# Editing a nanobody against a response regulatory domain

The target is a response regulatory domain-containing protein from a Verrucomicrobiota bacterium.

Target sequence: MSDHILVVDDEAPTRELLSIYFKRRGCTVSTASTGADALRLVNELPIHLVILDINLGEKASGLDLLEPIKKSRPNVPIILFSGIGLDEKTLQEARQKGAVGYLNKTQPLDQMWAEVQRALHV

Starting nanobody, numbered sequentially along its chain: QVQLQESGGGLVQAGGSLRLSCVASGRTSGMIITVWFRQAPGKERKFVAAIQRDTTVYAESVKGRFTISRDNAKNTVHLQMNSLKPEDTAVYYCHSDFRYDTGSYWGKGTQVTVSS

In silico complex, binder last:
Amino acid sequence: MSDHILVVDDEAPTRELLSIYFKRRGCTVSTASTGADALRLVNELPIHLVILDINLGEKASGLDLLEPIKKSRPNVPIILFSGIGLDEKTLQEARQKGAVGYLNKTQPLDQMWAEVQRALHV
Amino acid sequence: QVQLQESGGGLVQAGGSLRLSCVASGRTSGMIITVWFRQAPGKERKFVAAIQRDTTVYAESVKGRFTISRDNAKNTVHLQMNSLKPEDTAVYYCHSDFRYDTGSYWGKGTQVTVSS
Repeated sequence: MSDHILVVDDEAPTRELLSIYFKRRGCTVSTASTGADALRLVNELPIHLVILDINLGEKASGLDLLEPIKKSRPNVPIILFSGIGLDEKTLQEARQKGAVGYLNKTQPLDQMWAEVQRALHV
Repeated sequence: QVQLQESGGGLVQAGGSLRLSCVASGRTSGMIITVWFRQAPGKERKFVAAIQRDTTVYAESVKGRFTISRDNAKNTVHLQMNSLKPEDTAVYYCHSDFRYDTGSYWGKGTQVTVSS
């Protein structure tokens, strides 16, 4: 069975890029553009890993989804994804809320893949 | 502020080639992820190709015919379209995000029409 990744990002171009890339790496990929859809999919599907964009639109933050997702699926790793650097205080908050990793949009996609593989049970 | 401008569209016979350009201008910190989409009349906007650093990704329907590339010196991403087919007819849009900018930016589109 392939690993099932949930990509949570309100921007369609990034969401589609990551979806196609991880599918070609052999994963099953589901996508969500809102926090509500992300929580629904985590509960409904056999998600093995969540990639979670911190910026989910004008008034939404991915940081606020860490605790609800971990409450619903404590054993599913969550990797944060952002286009801006995070200060140490924010990184500590993310770790305390259950994030296991962080990806910057400027990183090579191969490095993003390596982080996903590290977080997965393979 | 940041603006994206597509160019290079037009009318071409099937089997022909076109080269699209997406040029970023304004106070940009550099393109990170640039994606080409296309939209045929009455249809949803569909992914065509993307580039992030040295990694390129293509929709299956264009793989082997289209090539995306980046010219960092000119803040430009190109889409070379070869072996064009009538089903490639669409308005082509580029989208890009930028380093240290939380906004996302779309161009206004360029029409590609492939006649049989």

All structures and outcomes here come from computation, not from experiment.

## Round 1: Thr55 to Ile, Asp97 to Arg

The binder's Thr55, in CDR2, rests on target Leu109, while Asp97, in CDR3, forms a salt bridge with target Lys105. What happens to binding when they become Ile and Arg?

It is predicted to go up, and this design becomes the baseline. Ile55 adds contact with target Asp110. Arg97 pairs with target Glu11, though it lies near the positive Lys105. The new pairing and larger nonpolar surface may together outweigh that repulsion.

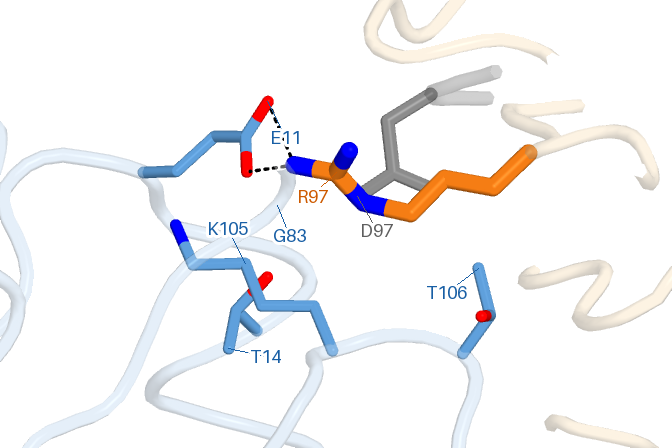
Asp97 to Arg near target Glu11 and Lys105, with the old side chain gray, the new one orange and target residues blue. In every panel, a dashed line is a polar contact in that particular model; the text goes by what most predictions agree on, which may be fewer bonds.

## Round 2: Ile55 to Leu, Tyr58 to Phe, Arg97 to Gly

Binder Ile55 meets target Leu109 and Asp110, Tyr58 in CDR2 grazes target Ile20, and Arg97 pairs with target Glu11. Is the edited design a stronger binder, a weaker binder, or unchanged?

It is predicted to be far weaker, so the baseline stays. No reliable bound arrangement emerges. Glycine cannot keep the salt bridge and may loosen CDR3, though the other edits could contribute.

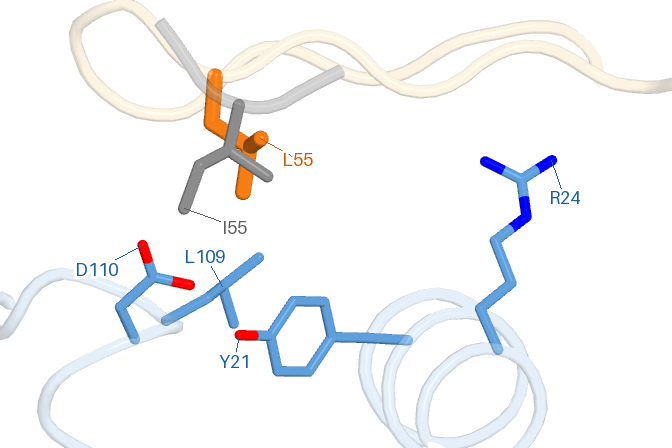
Ile55 to Leu beside target Tyr21, Arg24, Leu109 and Asp110.

## Round 3: Gln52 to Asn, Arg53 to Tyr, Thr102 to Pro

In CDR2, Gln52 hydrogen-bonds to the target backbone at Thr106, Gln107 and Leu109, and Arg53 leans on target Pro108. In CDR3, Thr102 touches target Ile84. Do these edits raise, lower, or preserve binding?

They raise predicted binding, and all are carried forward. Asn52 keeps the bonds to target Gln107 and Leu109. Tyr53 lies along target Thr106 to Pro108 and bonds to the Thr106 backbone, so its broad ring seems to suit this loop. Pro102 stays on target Ile84 and may stiffen CDR3.

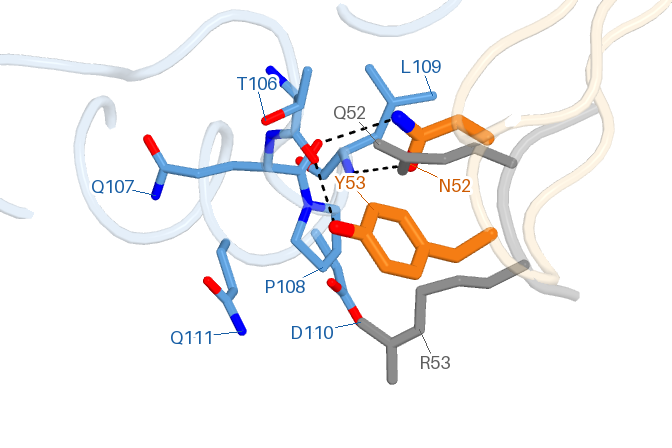
Gln52 to Asn and Arg53 to Tyr along target Thr106 through Gln111.

## Round 4: Ile33 to Lys, Tyr53 to Phe, Pro102 to Leu

Ile33, in CDR1, brushes target Leu17, Lys105 and Thr106. Binder Tyr53 bonds to target Thr106, and Pro102 sits against target Ile84. Is the variant better, worse, or a tie?

It is computed to be far worse and is dropped. Phe53 lacks the hydroxyl and loses the backbone bond, while Leu102 still meets target Ile84. Lys33 bonds to target Thr14 but brings a charge beside the nonpolar Leu17, another plausible cost.

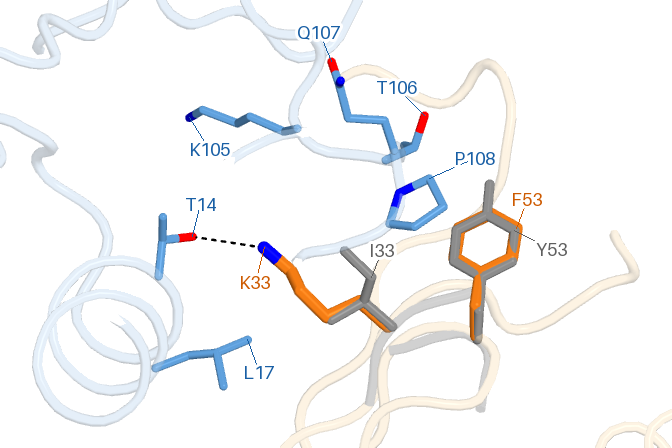
Tyr53 to Phe and Ile33 to Lys near target Thr14, Leu17, Thr106 and Pro108.

## Round 5: Asn52 to Asp, Tyr58 to Trp, Pro102 to Gly

Binder Asn52 bonds to target Gln107 and Leu109, the Tyr58 backbone bonds to target Arg24, and Pro102 contacts target Ile84. Do the edits make the association less stable?

Yes, the modelled association is less stable, and the baseline holds. The bonds to target Gln107 and Arg24 disappear, as does the Ile84 contact. Unlike asparagine, a charged aspartate side chain cannot donate a hydrogen bond, which may explain part of the loss.

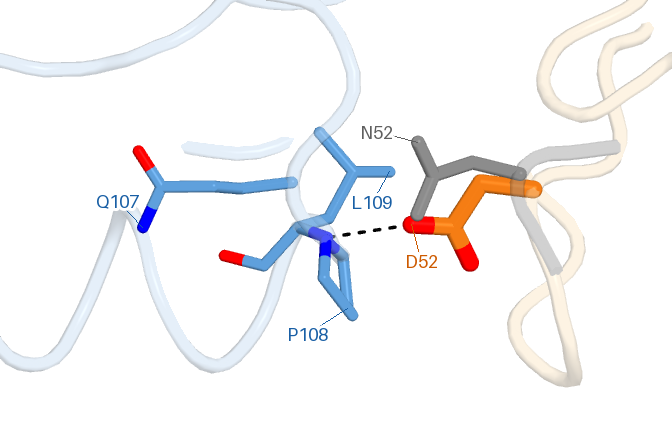
Asn52 to Asp beside target Gln107, Pro108 and Leu109.

## Round 6: Ile33 to Thr, Val57 to Leu, Tyr100 to Gly

Binder Ile33 only skims the target, Val57 in CDR2 lies against target Leu17 and Ile20, and Tyr100 in CDR3 has no lasting contact. What happens to binding in this variant?

It is expected to go up, and the edits join the baseline. Leu57 spans Ile20, Tyr21 and Arg24 on the target helix, and binder Ile55 now reaches that tyrosine too. Thr33 and Gly100 make little or no contact. Better nonpolar coverage here is a reasonable explanation, although some contacts with target Pro13 and Leu17 fade and no edit is tested alone.

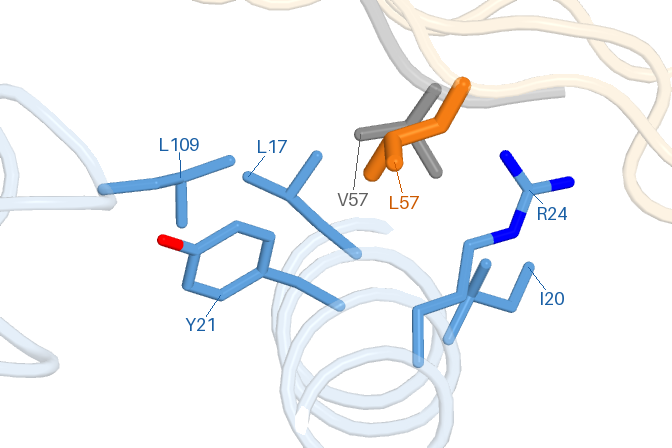
Val57 to Leu among target Leu17, Ile20, Tyr21 and Arg24.

## Round 7: Ile55 to Thr, Tyr58 to Phe

Binder Ile55 touches target Tyr21, Leu109 and Asp110, while Tyr58 now has no consistent partner. Which bin fits: stronger binder, weaker binder, or no change?

The prediction is essentially no change, so the baseline stays. Thr55 retains target Tyr21 and Leu109, and the Phe58 backbone bonds to target Arg24. The smaller branched side chain apparently covers enough of the patch.

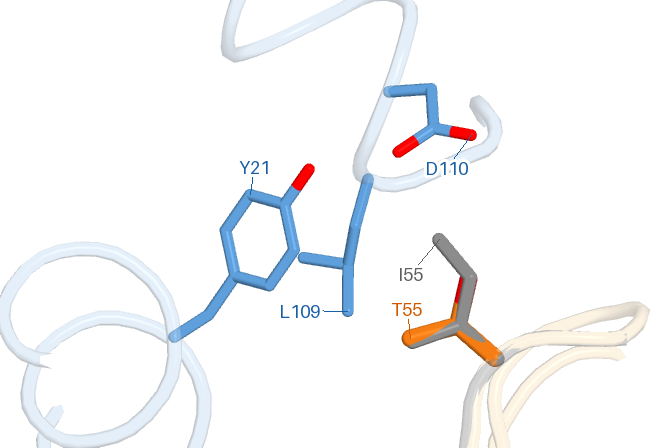
Ile55 to Thr near target Tyr21, Leu109 and Asp110.

## Round 8: Tyr58 to Phe, Ser104 to Arg

Binder Tyr58 has no regular contact, and Ser104, in CDR3, hydrogen-bonds to target Glu11. Does this pair of edits raise, lower, or preserve binding?

It lowers predicted binding and is discarded. Arg104 forms salt bridges with target Asp10 and Glu11 but also approaches target Lys105. Since Phe58 was tolerated in round 7, arginine is the likelier cause, perhaps through bulk or charge repulsion.

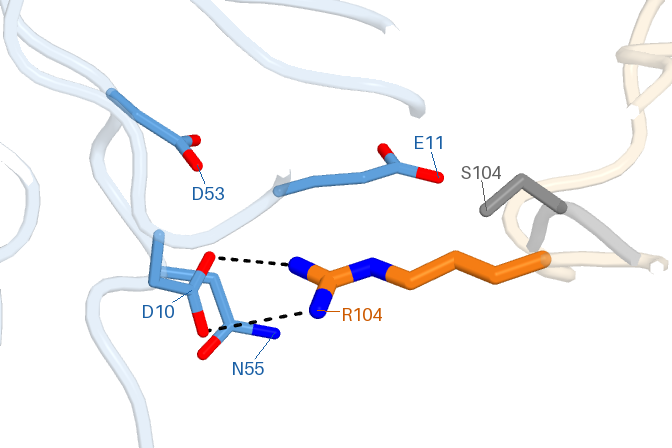
Ser104 to Arg near target Asp10, Glu11, Asp53 and Asn55.

## Round 9: Ser29 to Gly, Ile32 to Thr, Thr56 to Glu

In CDR1, Ser29 has no lasting contact and Ile32 rests on target Thr106. In CDR2, Thr56 grazes target Arg24. Better, worse, or a tie?

The computed result is a tie, and the edits are not kept. Thr32 preserves the contact, Gly29 remains unengaged, and Glu56 forms no salt bridge with target Arg24. The interface probably changes too little to matter.

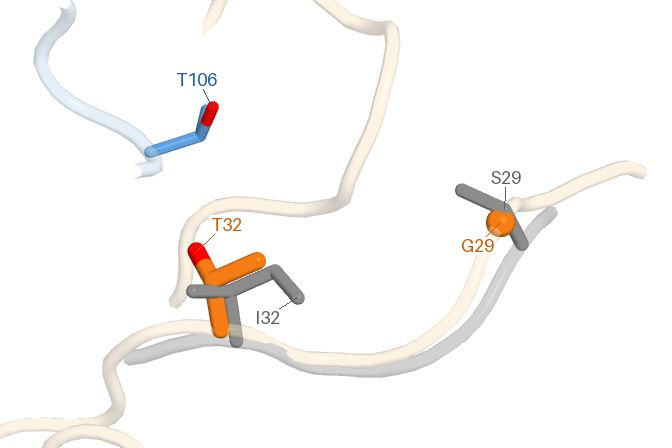
Ile32 to Thr and Ser29 to Gly, with target Thr106.

## Round 10: Ile32 to Tyr, Asn52 to Leu, Pro102 to Ser

Binder Ile32 meets target Thr106, Asn52 bonds to the backbone of target Leu109, and Pro102 touches target Ile84. Does the association become less stable?

Yes, it is predicted to be far less stable, and the baseline remains. The nanobody cannot be placed with confidence, so contacts offer no explanation. Leucine's inability to form side-chain hydrogen bonds is one possible factor.

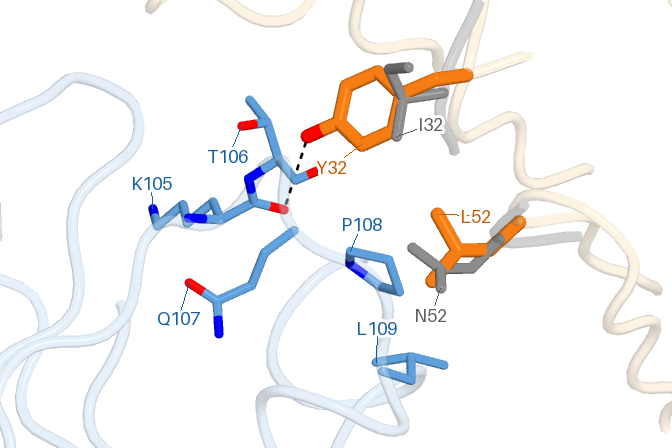
Asn52 to Leu and Ile32 to Tyr along target Lys105 through Leu109.

## Round 11: Tyr58 to Asp, Pro102 to Thr, Ser104 to Tyr

Binder Tyr58 lacks a regular partner, Pro102 leans on target Ile84, and Ser104 bonds to target Glu11. What happens to binding after these edits?

It is expected to go down, so they are left behind. Thr102 keeps its contact, and Asp58 only brushes target Arg24. Tyr104 gives up its hydrogen bond and settles on target Pro13, which binder Trp106 no longer touches. The large ring may be displacing a useful neighbor.

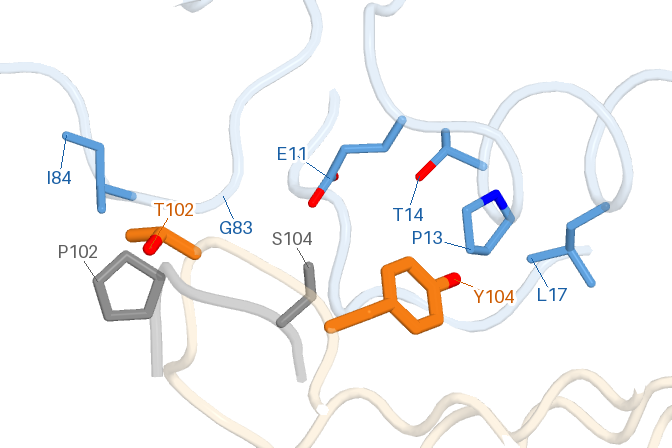
Ser104 to Tyr and Pro102 to Thr near target Glu11, Pro13 and Ile84.

## Round 12: Ile32 to Asn, Leu57 to Trp, Pro102 to Tyr

Binder Ile32 and Pro102 touch target Thr106 and Ile84 respectively, while Leu57 covers target Ile20, Tyr21 and Arg24. Stronger binder, weaker binder, or no change?

The prediction is a much weaker binder, and the baseline stands. The large aromatic side chains may not fit, but without a trustworthy bound structure that remains a guess.

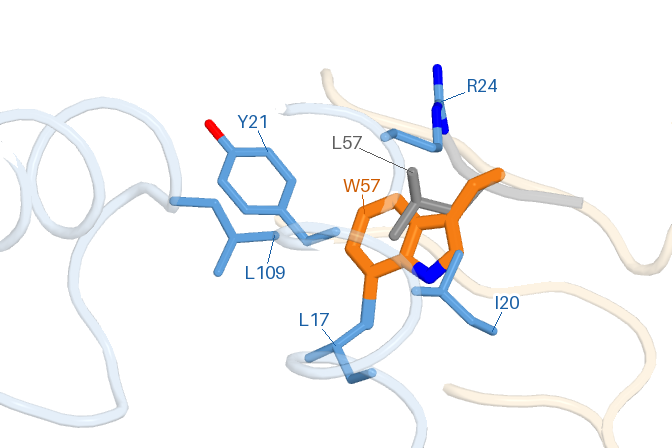
Leu57 to Trp among target Leu17, Ile20, Tyr21 and Arg24.

## Round 13: Ile32 to Thr, Asp101 to Asn

Binder Ile32 contacts target Thr106, and Asp101, in CDR3, skims target Gly83 and Thr106. Do the edits raise, lower, or preserve binding?

They roughly preserve modelled binding, leaving the baseline in place. Both new residues keep the old contacts, suggesting that the charge at binder position 101 matters little.

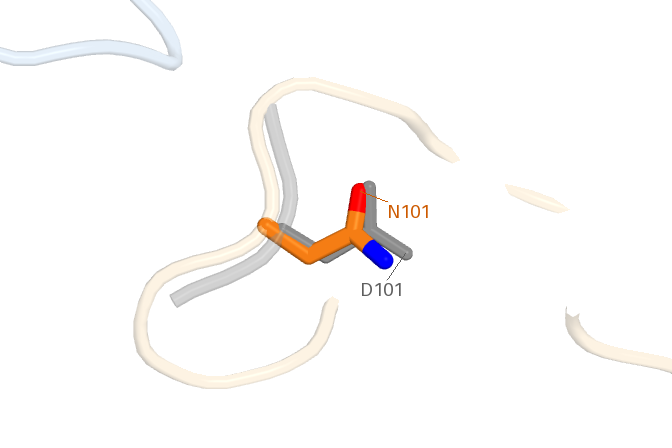
Asp101 to Asn, with no target residue near enough to draw.

## Round 14: Val35 to Ile, Asn52 to Tyr, Phe98 to His

Val35 in CDR1 lightly touches target Pro13 and Leu17, and Phe98 in CDR3 grazes target Thr106. Binder Asn52 bonds to target Leu109. Is this variant better, worse, or a tie?

It is computed to be far worse and is set aside. Ile35 sits more firmly on the target helix, and His98 stays peripheral. Tyr52 reaches target Leu17 and trades the Leu109 backbone bond for bonds to Lys105 and Gln107, while binder Ile55 loses target Tyr21. The added contacts do not explain the drop, though the ring might push CDR2 out of position.

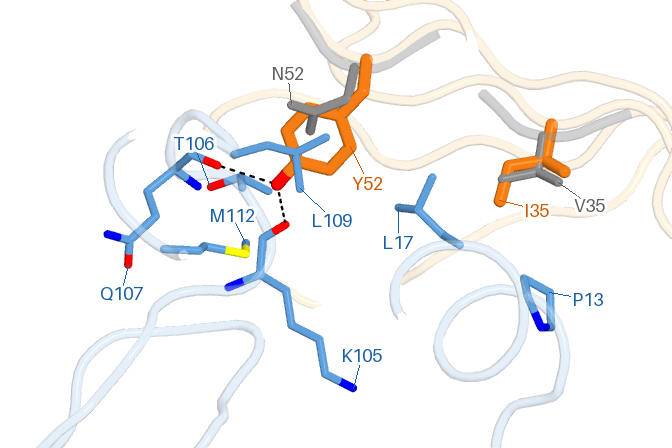
Asn52 to Tyr and Val35 to Ile near target Pro13, Leu17, Lys105, Gln107 and Leu109.

## Round 15: Thr56 to Glu, Arg99 to Leu

Binder Thr56 brushes target Arg24, and Arg99, in CDR3, has no persistent contact. Do these edits make the association less stable?

No, predicted stability is about the same, and the baseline is unchanged. Glu56 bonds to target Arg24 through its backbone, and Leu99 just reaches target Thr106. Both side chains seem peripheral.

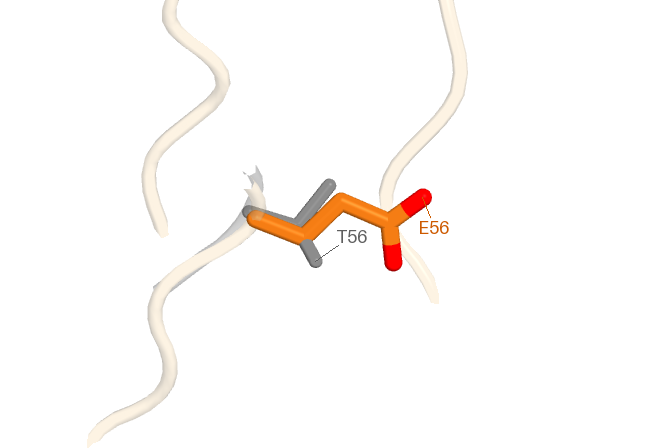
Thr56 to Glu, with no target residue close enough to show.

## Round 16: Ile32 to Arg, Ser104 to Thr

Binder Ile32 lies against target Thr106, and Ser104 bonds to target Glu11. What happens to binding with Arg and Thr in their places?

It is predicted to fall sharply, and neither edit is kept. Thr104 retains the bond, while Arg32 only grazes target Thr106. These small changes hardly explain so large a loss. Arginine's charge or threonine's extra methyl group could be responsible.

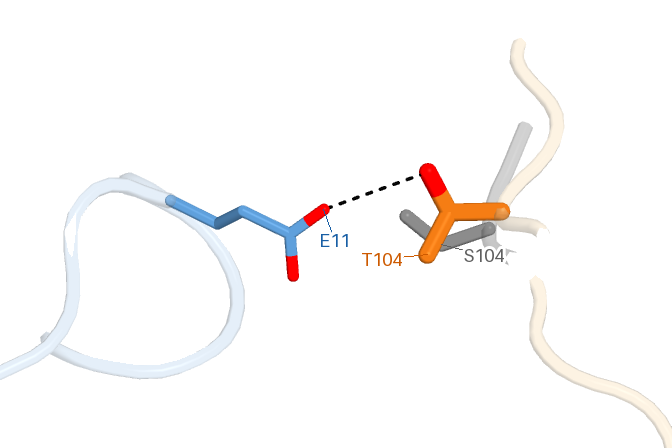
Ser104 to Thr beside target Glu11.

## What this target wants

The best design is the round 6 baseline, which has a confidently modelled interface and is predicted to bind far better than the start. It carries Thr33, Asn52, Tyr53, Ile55, Leu57, Arg97, Gly100 and Pro102.

Final sequence: QVQLQESGGGLVQAGGSLRLSCVASGRTSGMITTVWFRQAPGKERKFVAAINYDITLYAESVKGRFTISRDNAKNTVHLQMNSLKPEDTAVYYCHSRFRGDPGSYWGKGTQVTVSS

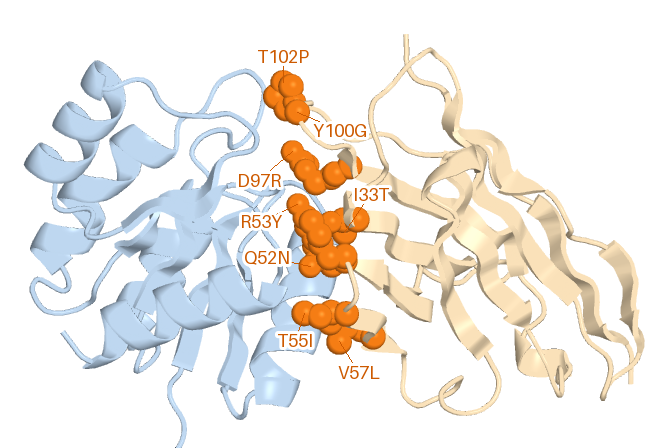
The final complex, with the target pale blue, the binder pale orange and side chains that differ from the start as orange spheres.

Because the edits come in groups, preferences at single positions are inferences. Along target Thr106 to Leu109, the predictions favor hydrogen bonds to the backbone, made by a compact amide at binder position 52 and a tyrosine at 53. Binder position 32 accepts the beta-branched Ile or Thr against target Thr106.

Around target Ile20, Tyr21 and Leu109, they favor moderate size: Leu at binder position 57 and Ile or Thr at 55. The unedited framework residues Phe37, Phe47 and Trp106 cover more of the target helix. In CDR3, they favor Arg97 and a small Ser104 facing target Glu11, with Pro102 against target Ile84.

The predictions disfavor designs that replace binder Asn52 or Pro102, enlarge Ser104, or put Lys at 33, Trp at 57, Gly at 97, or Tyr, Asn or Arg at 32. Extra contacts, even salt bridges, do not guarantee better predicted binding.